Designing a minibinder against a Methanosarcina mobile element protein

This site on a mobile element protein from Methanosarcina posed a problem of mixed chemistry. Its strands offered hydrophobic side chains interspersed with hydroxyl groups and lysines, while the adjoining helices and loops carried histidines, arginines and acids. A binder had to cover the nonpolar surface without stripping water from polar groups for which it supplied no partner.

Target sequence: MDVDTVLGYLSKIDMSNLRVTHHFETRANERKNDIHPDVNGIYDIIFNEKPVGILKQNADTFKLYYNLGEEHDLIIIISVKNSNPIIINLVTCFLVDSKKRRRGDASELTGE

Starting sequence of the 83-residue minibinder: QNNIDFSDLFKGESPFVVELYSKSLGKELFVVVEDKNPEKKDPDAPQTFELWFYDADTMELLRIETLDITKRQLIDYLESIAQ

The two are predicted to dock like this:
Amino acid sequence: MDVDTVLGYLSKIDMSNLRVTHHFETRANERKNDIHPDVNGIYDIIFNEKPVGILKQNADTFKLYYNLGEEHDLIIIISVKNSNPIIINLVTCFLVDSKKRRRGDASELTGE
Amino acid sequence: QNNIDFSDLFKGESPFVVELYSKSLGKELFVVVEDKNPEKKDPDAPQTFELWFYDADTMELLRIETLDITKRQLIDYLESIAQ
């Protein structure tokens, strides 16, 4: 599955297409007082924001980069199951310095 | 041999995902790796990792392991699972 197909899915999905891993829930629940969003904040980002970068990790796994202010990006790692309907697994999430993306390290798309 | 991608281990990113095919289990695994000491650069320094093993097809959590090992030992361990 290529990045453009995943981007198309992200614009069309709702809660019925999402699955979360135990690691994802555990991490989101631990970060109450951080700039890191809670679980509901992550859902709002996925449904209402466009990624500023997508990096394909392998055939079915993608790193999504969402901008959080001037200093941080939120990375959400997803696994896309090509089923009917499509299933997007939220595997984990974490923050990185947005200067890394602004230098082009993480925002480059791969055409697979 | 599985060509497991360990580049994220050396970028100081935590957590990251390692994908591998396990011949012994006959299935593909997602391993979410939490590096508890991502600032450490020495691949031979002991550090702590937490590993969450998933069936890549079902996303079923299979096990969680906490390991006090070096980066080199982590690579060797995951490659041994991939045999």
């Amino acid at each position: 599955m290529d990045v453009d197909t995943v981007l198309g899915y992200l614009s069309k999905i709702d809660m019925s297409n999402l699955r979360v891993t135990h690691h994802f829930e555990t991490r989101a629940n631990e970060r109450k007082n951080d700039i890191h969003p809670d679980v509901n904040g992550i859902y709002d980002i996925i449904f209402n924001e466009k990624p500023v970068g997508i990096l394909k990790q392998n055939a079915d796994t993608f790193k999504l980069y969402y901008n959080l202010g001037e200093e941080h990006d939120l990375i959400i790692i997803i696994s896309v199951k090509n089923s009917n309907p499509i299933i997007i697994n939220l595997v984990t999430c974490f923050l990185v310095d947005s200067k890394k993306r602004r230098r082009g390290d993480a925002s480059e798309l791969t055409g697979e | 041999q599985n060509n497991i991608d360990f580049s994220d281990l050396f970028k100081g990113e935590s957590p990251f995902v390692v994908e591998l095919y396990s011949k012994s289990l006959g299935k593909e695994l997602f391993v979410v790796v939490e590096d508890k000491n991502p600032e450490k650069k020495d691949p031979d320094a002991p550090q702590t990792f937490e590993l969450w093993f998933y069936d890549a097809d079902t996303m079923e959590l299979l096990r969680i392991e906490t390991l006090d090992i070096t980066k080199r030992q982590l690579i060797d361990y995951l490659e041994s699972i991939a045999q």

All structures and effects were computed, not determined by experiment. Each mutant was made from the parent sequence, meaning the best design up to that point, and its replacements were carried forward only where stated. Replacements were always in the binder.

1. Glu19Ser with Met59Gln gave weaker predicted binding than the parent sequence. Binder Glu19, on the first strand, had hydrogen-bonded to target Asn58 and Thr61, and loop residue Met59 had rested against target Asn89. The mutant could not be placed reliably on the target. Serine may have been too short to keep those bonds, but the two replacements were not separated.

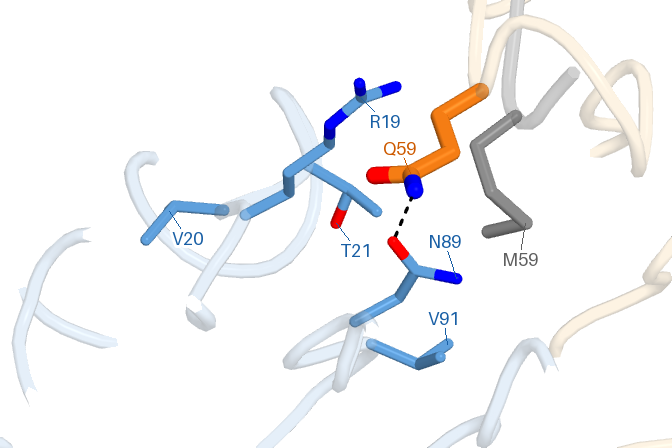
Met59Gln near target Thr21, Asn89 and Val91, with the old side chain gray, the new one orange and target residues blue. The close-ups each come from a single predicted structure, whose polar contacts are dashed; the discussion ignores those that don't recur across predictions.

2. Asp8Tyr with Pro15Glu was expected to strengthen the complex, and both were carried forward. Binder loop position 8 traded a salt bridge to target Lys63 for packing against target Gln57. On the first strand, Pro15 had lain against target His23, Thr92 and Phe94. Glu15 kept the latter two contacts, hydrogen-bonded to that threonine and formed a salt bridge with target Arg31. Glutamate plausibly suited this spot because its methylenes could pack while its carboxylate reached polar partners, though its contribution was not isolated.

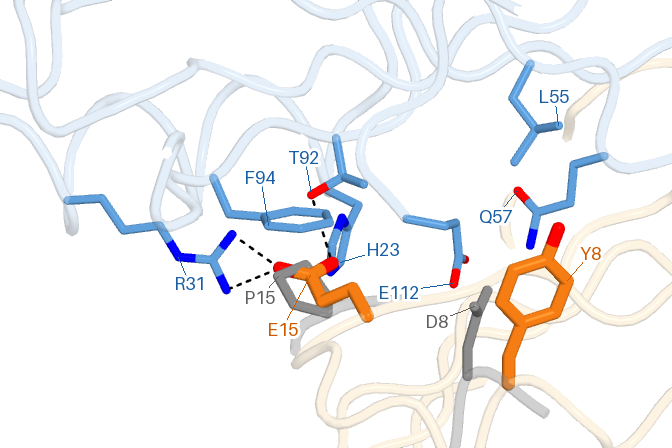
Pro15Glu and Asp8Tyr with target His23, Arg31, Gln57, Thr92 and Phe94.

3. Glu19Gln weakened the modelled interface. Binder Glu19 had packed against target Asn58 and hydrogen-bonded to target Thr61, whereas the mutant had no dependable binding arrangement. Glutamine is nearly the same size, which suggested that the carboxylate itself mattered.

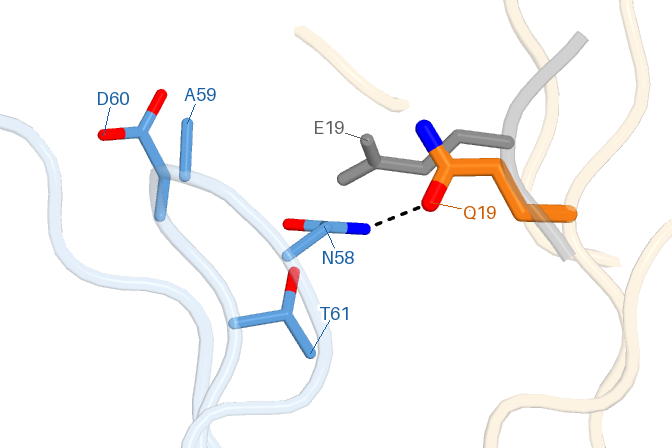
Glu19Gln beside target Asn58, Asp60 and Thr61.

4. For Val17His with Leu61Asn, predicted binding fell below that of the parent sequence. Binder Val17, on the first strand, had contacted target Thr61 and Ile77 and made a backbone hydrogen bond to target Asn58. Loop residue Leu61 had only grazed target His22. The mutant's placement was uncertain, perhaps because a larger, polar ring fitted poorly against isoleucine.

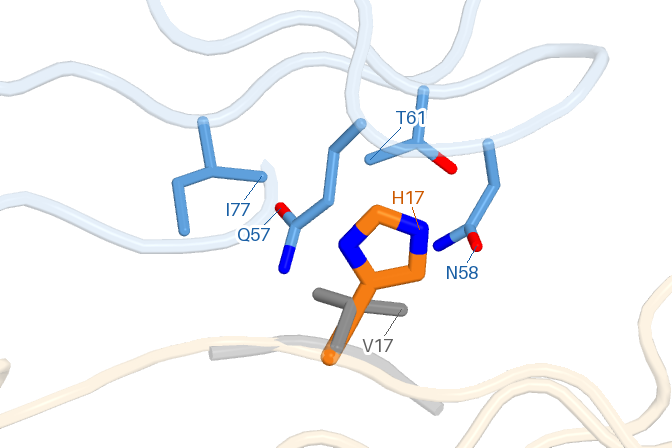
Val17His, laid onto the parent's pose, with target Gln57, Asn58, Thr61 and Ile77.

5. Glu19Ser with Trp52Ala was expected to weaken the complex. Besides removing the Glu19 carboxylate, it deleted a third-strand indole that had covered target His22, His23 and Thr26. No trustworthy complex emerged. Alanine could hardly fill that space, but the change at position 19 might have been enough alone.

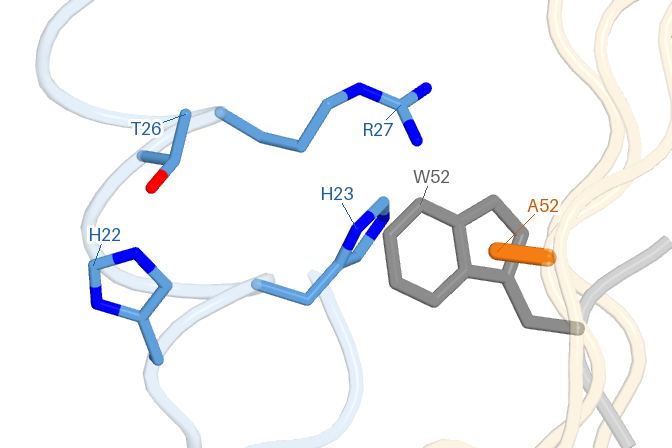
Trp52Ala facing target His22, His23, Thr26 and Arg27.

6. In the model, Glu34Ile with Glu50Asp weakened the interface. Binder Glu34, on the second strand, had formed salt bridges with target Arg27 and Arg31 and a hydrogen bond with target His23. Third-strand Glu50 had also paired with target Arg27. The mutant found no convincing position, possibly because removing one acid and shortening another left the arginines poorly compensated.

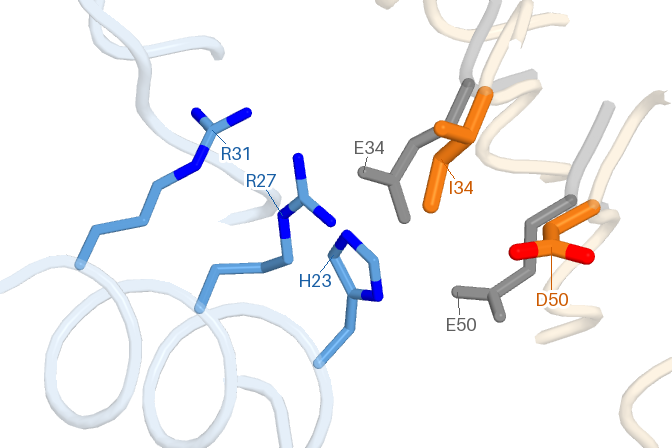
Glu34Ile and Glu50Asp near target His23, Arg27 and Arg31.

7. The Tyr54Trp and Met59Phe mutant was predicted to bind more weakly than the parent sequence. On the binder's third strand, Trp54 still lay against target Thr21 and His23 but lost tyrosine's hydrogen bond to that histidine's backbone. Phe59 packed against target Thr21, Ser79 and Asn89, where methionine had made only light contacts. Added bulk apparently did not repay the lost bond.

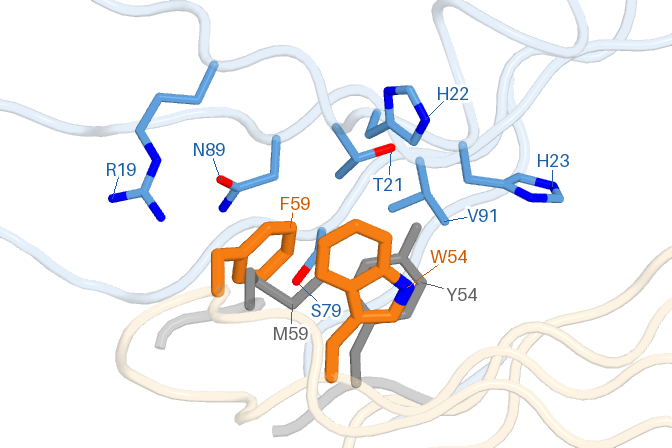
Met59Phe and Tyr54Trp with target Thr21, His23, Ser79 and Asn89.

8. Glu15Val with Glu50Asp was expected to loosen the complex. The two binder glutamates had paired with target Arg31 and Arg27, respectively, and the mutant's contacts could not be assigned with confidence. Valine cannot form a salt bridge, but Glu50Asp, shared with mutant 6, could also have been responsible.

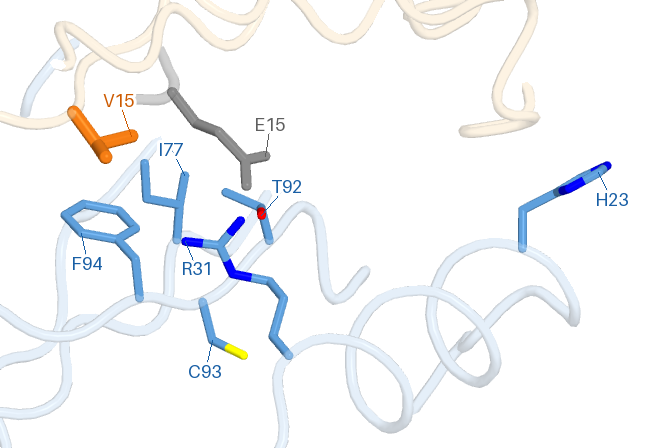
Glu15Val among target His23, Arg31, Thr92 and Phe94.

9. Tyr8Asp with Val31Ile left the modelled interface about as strong as before, and neither was kept. Binder Asp8 gave up packing against target Gln57 and recovered the salt bridge to target Lys63, seemingly an even trade. Second-strand position 31 made no persistent target contact with either side chain.

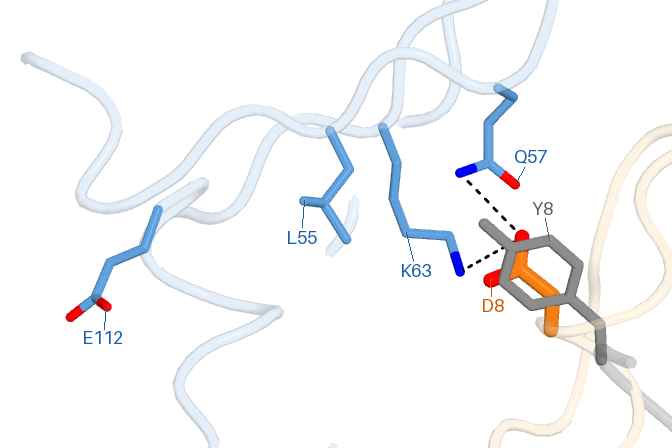
Tyr8Asp near target Leu55, Gln57 and Lys63.

10. With Phe30Leu and Asp57Glu, predicted binding was stronger, and this mutant became the parent sequence. On the binder's second strand, Leu30 kept phenylalanine's contact with target Val91 but not with target Ser79. Loop residue Glu57 just reached target Lys81, where aspartate had lacked a steady partner, and binder Glu19 gained a hydrogen bond to the backbone of target Asp60. These modest shifts did not clearly explain the gain.

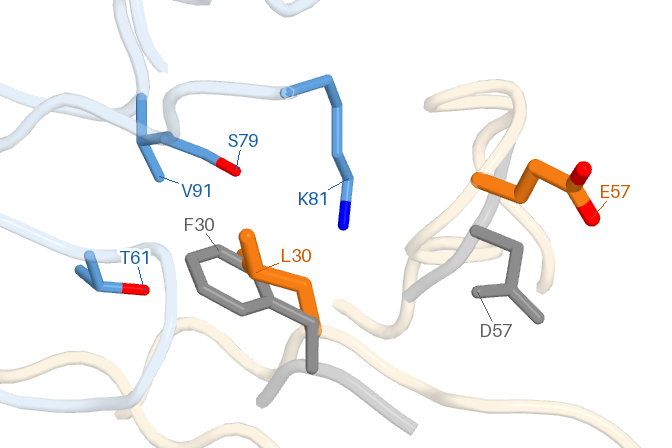
Phe30Leu and Asp57Glu with target Ser79, Lys81 and Val91.

11. Val18Thr was expected to leave the strength of the complex essentially unchanged and was not retained. Either side chain at this first-strand position merely brushed target Asn58. Binder Val17 gained packing against target Val91, perhaps offsetting lost hydrogen bonds to target Asn58 and Asp60 and lost packing between binder Tyr54 and target His23.

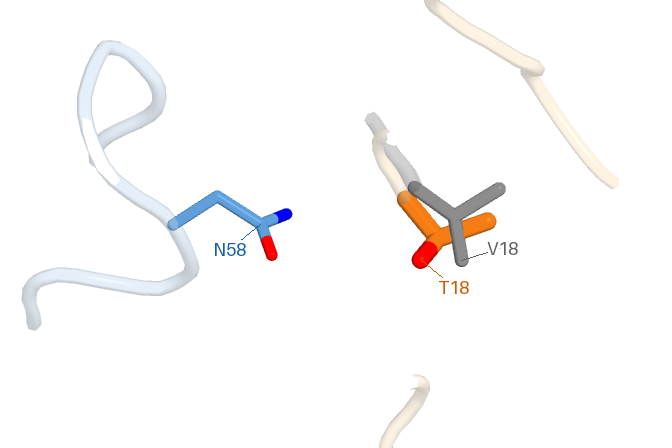
Val18Thr beside target Asn58.

12. Glu15Asn with Ala56Trp weakened the computed interface. Binder Asn15 preserved the contacts with target Thr92 and Phe94 but lost the salt bridge to target Arg31. Loop position 56 exchanged a backbone hydrogen bond to target Lys81 for packing against target Asp60 and Ser79. Either polar loss could have outweighed the new contacts.

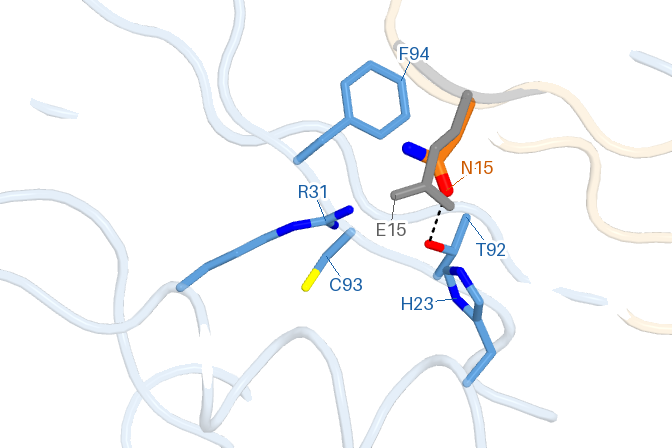
Glu15Asn with target Arg31, Thr92 and Phe94.

13. For Leu30Thr with Glu57Asp, predicted binding was far weaker than that of the parent sequence. Binder Thr30 scarcely reached target Val91, although Asp57 formed a salt bridge with target Lys81. Since earlier parents had carried Asp57, lost hydrophobic packing at position 30 seemed the likelier cause of so large a drop.

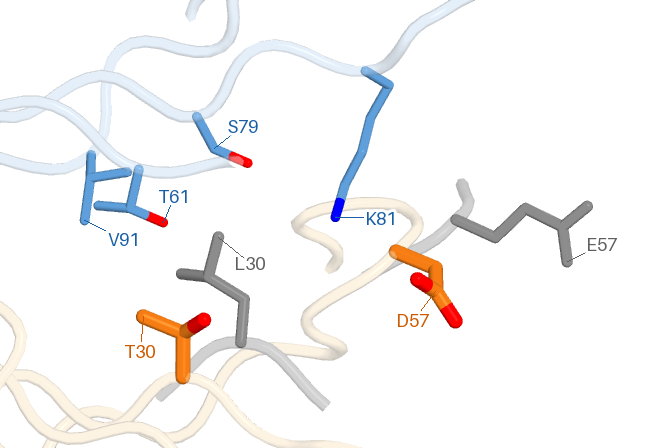
Leu30Thr and Glu57Asp near target Ser79, Lys81 and Val91.

14. Tyr8Asp with Val18Thr was expected to strengthen the complex, and both entered the parent sequence. Binder Asp8 replaced tyrosine's packing with a hydrogen bond to target Gln57 and a salt bridge to target Lys63, while Thr18 stayed peripheral. Val18Thr alone had been neutral, which pointed to Asp8, but mutant 9 suggested that its benefit depended on the surrounding sequence.

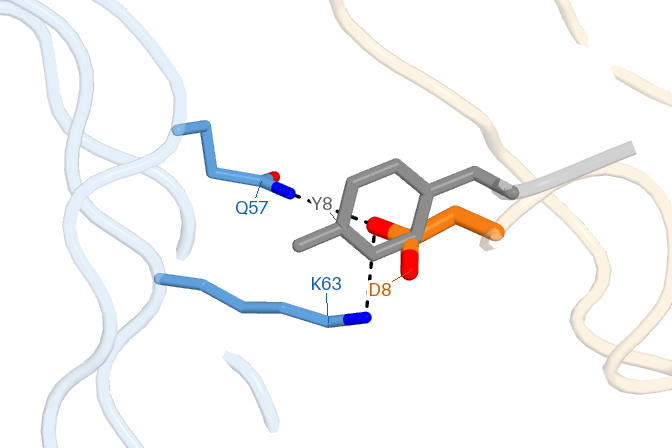
Tyr8Asp with target Gln57 and Lys63.

15. In the model, Glu13Tyr with Met59Ser greatly weakened the interface. Binder loop position 13 lost its salt bridge to target Lys63, though tyrosine still lay against target Phe94 and Val96, reached target Ile75 and hydrogen-bonded to target Tyr65. Ser59 swapped packing against target Asn89 for a hydrogen bond. The lost charge pair or methionine's packing was presumably worth more than these additions.

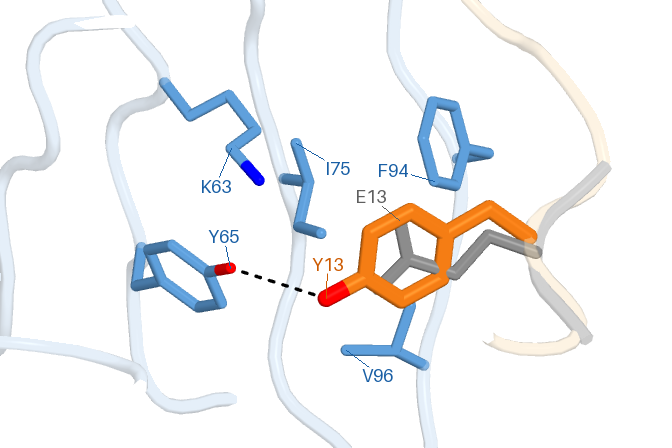
Glu13Tyr among target Lys63, Tyr65, Ile75, Phe94 and Val96.

16. The Asp8His and Glu13Asp mutant was predicted to bind far more weakly than the parent sequence. Binder His8 kept the hydrogen bond to target Gln57 but not the salt bridge to target Lys63. Asp13 still paired with that lysine, yet left target Phe94 and Val96 and sat near target Glu108. Lost pairing, lost packing and charge repulsion may all have contributed.

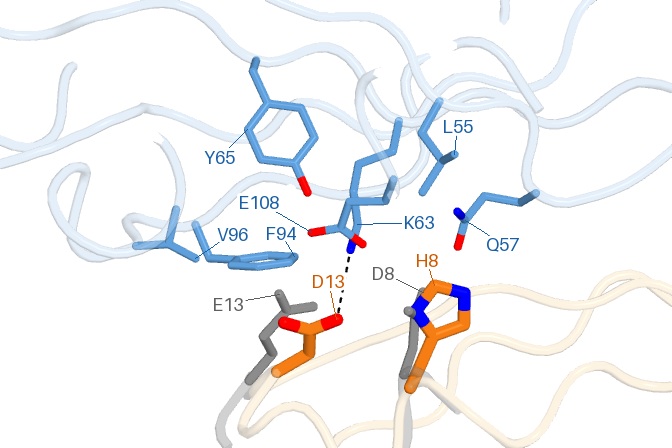
Glu13Asp and Asp8His with target Gln57, Lys63, Phe94, Val96 and Glu108.

17. Val17Met with Glu19Leu was expected to weaken the complex severely. Binder Val17 had nestled against target Ile77 and Val91, and Glu19 had hydrogen-bonded to target Asn58 and Thr61. No reliable bound structure was obtained. This agreed with the other losses of the Glu19 carboxylate, though methionine might also have crowded the interface.

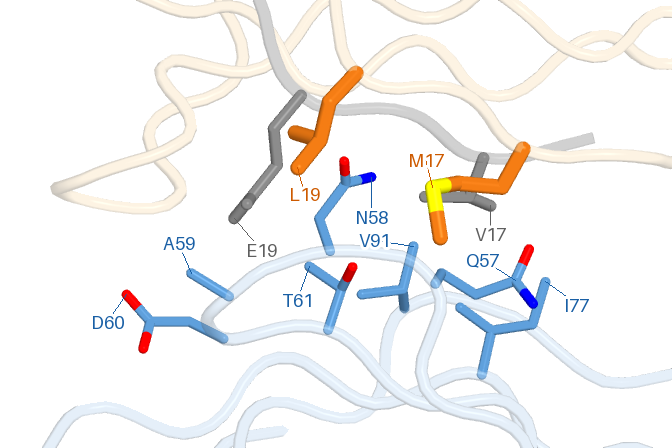
Val17Met and Glu19Leu near target Asn58, Thr61, Ile77 and Val91.

18. Glu34Asp greatly strengthened the modelled interface and was kept. Binder Asp34 retained the salt bridges to target Arg27 and Arg31, despite lying near target Glu30. Binder Glu15 and Val32 gained packing against target Arg31 and Val91, respectively, and Glu19 gained a hydrogen bond to the backbone of target Thr61, although Asp8 lost its bond to target Gln57. The shorter acid may have let the binder's strands settle more snugly.

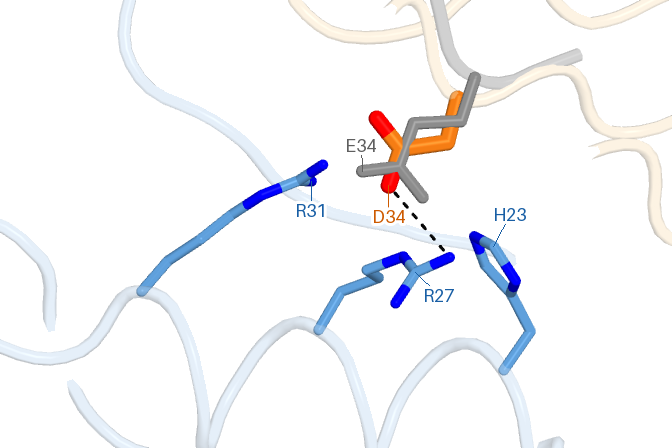
Glu34Asp beside target His23, Arg27 and Arg31.

Mutant 18 was the best design overall, with a confidently modelled interface and far better predicted binding than the start. It carried Pro15Glu, Val18Thr, Phe30Leu, Glu34Asp and Asp57Glu, position 8 having returned to aspartate.

Final sequence: QNNIDFSDLFKGESEFVTELYSKSLGKELLVVVDDKNPEKKDPDAPQTFELWFYDAETMELLRIETLDITKRQLIDYLESIAQ

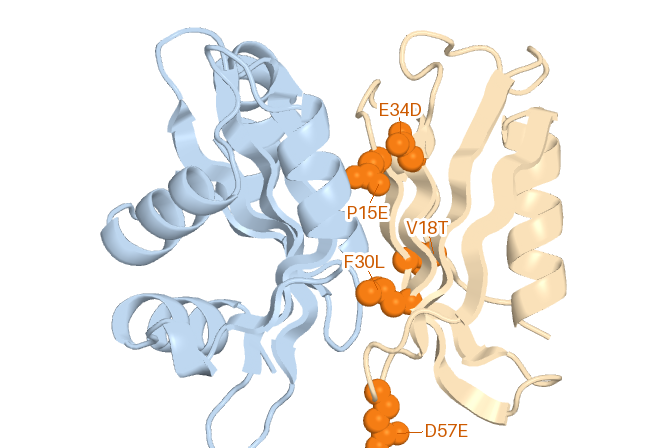
The final complex, with the target pale blue, the binder pale orange and side chains that differ from the start as orange spheres.

The predictions favored a binder that set acids of suitable length around a compact hydrophobic patch. Binder Glu15, Asp34 and Glu50 met the target's Arg27 and Arg31, binder Asp8 and Glu13 shared target Lys63, and binder Glu19 hydrogen-bonded to the target segment from Asn58 to Thr61. Single replacements gave the clearest evidence, supporting aspartate over glutamate at position 34 and glutamate over glutamine at 19. Paired replacements suggested keeping aliphatic binder Val17 and Leu30 against target Ile77 and Val91, aromatic Trp52 and Tyr54 around target His23, and flexible Met59 against target Asn89. The models disfavored mutants that removed the charge at binder positions 13, 15, 19 or 34, shortened the acids at 13 or 50, enlarged 17, or made 30 small and polar. Extra aromatic packing was generally not predicted to make up for a lost salt bridge or hydrogen bond.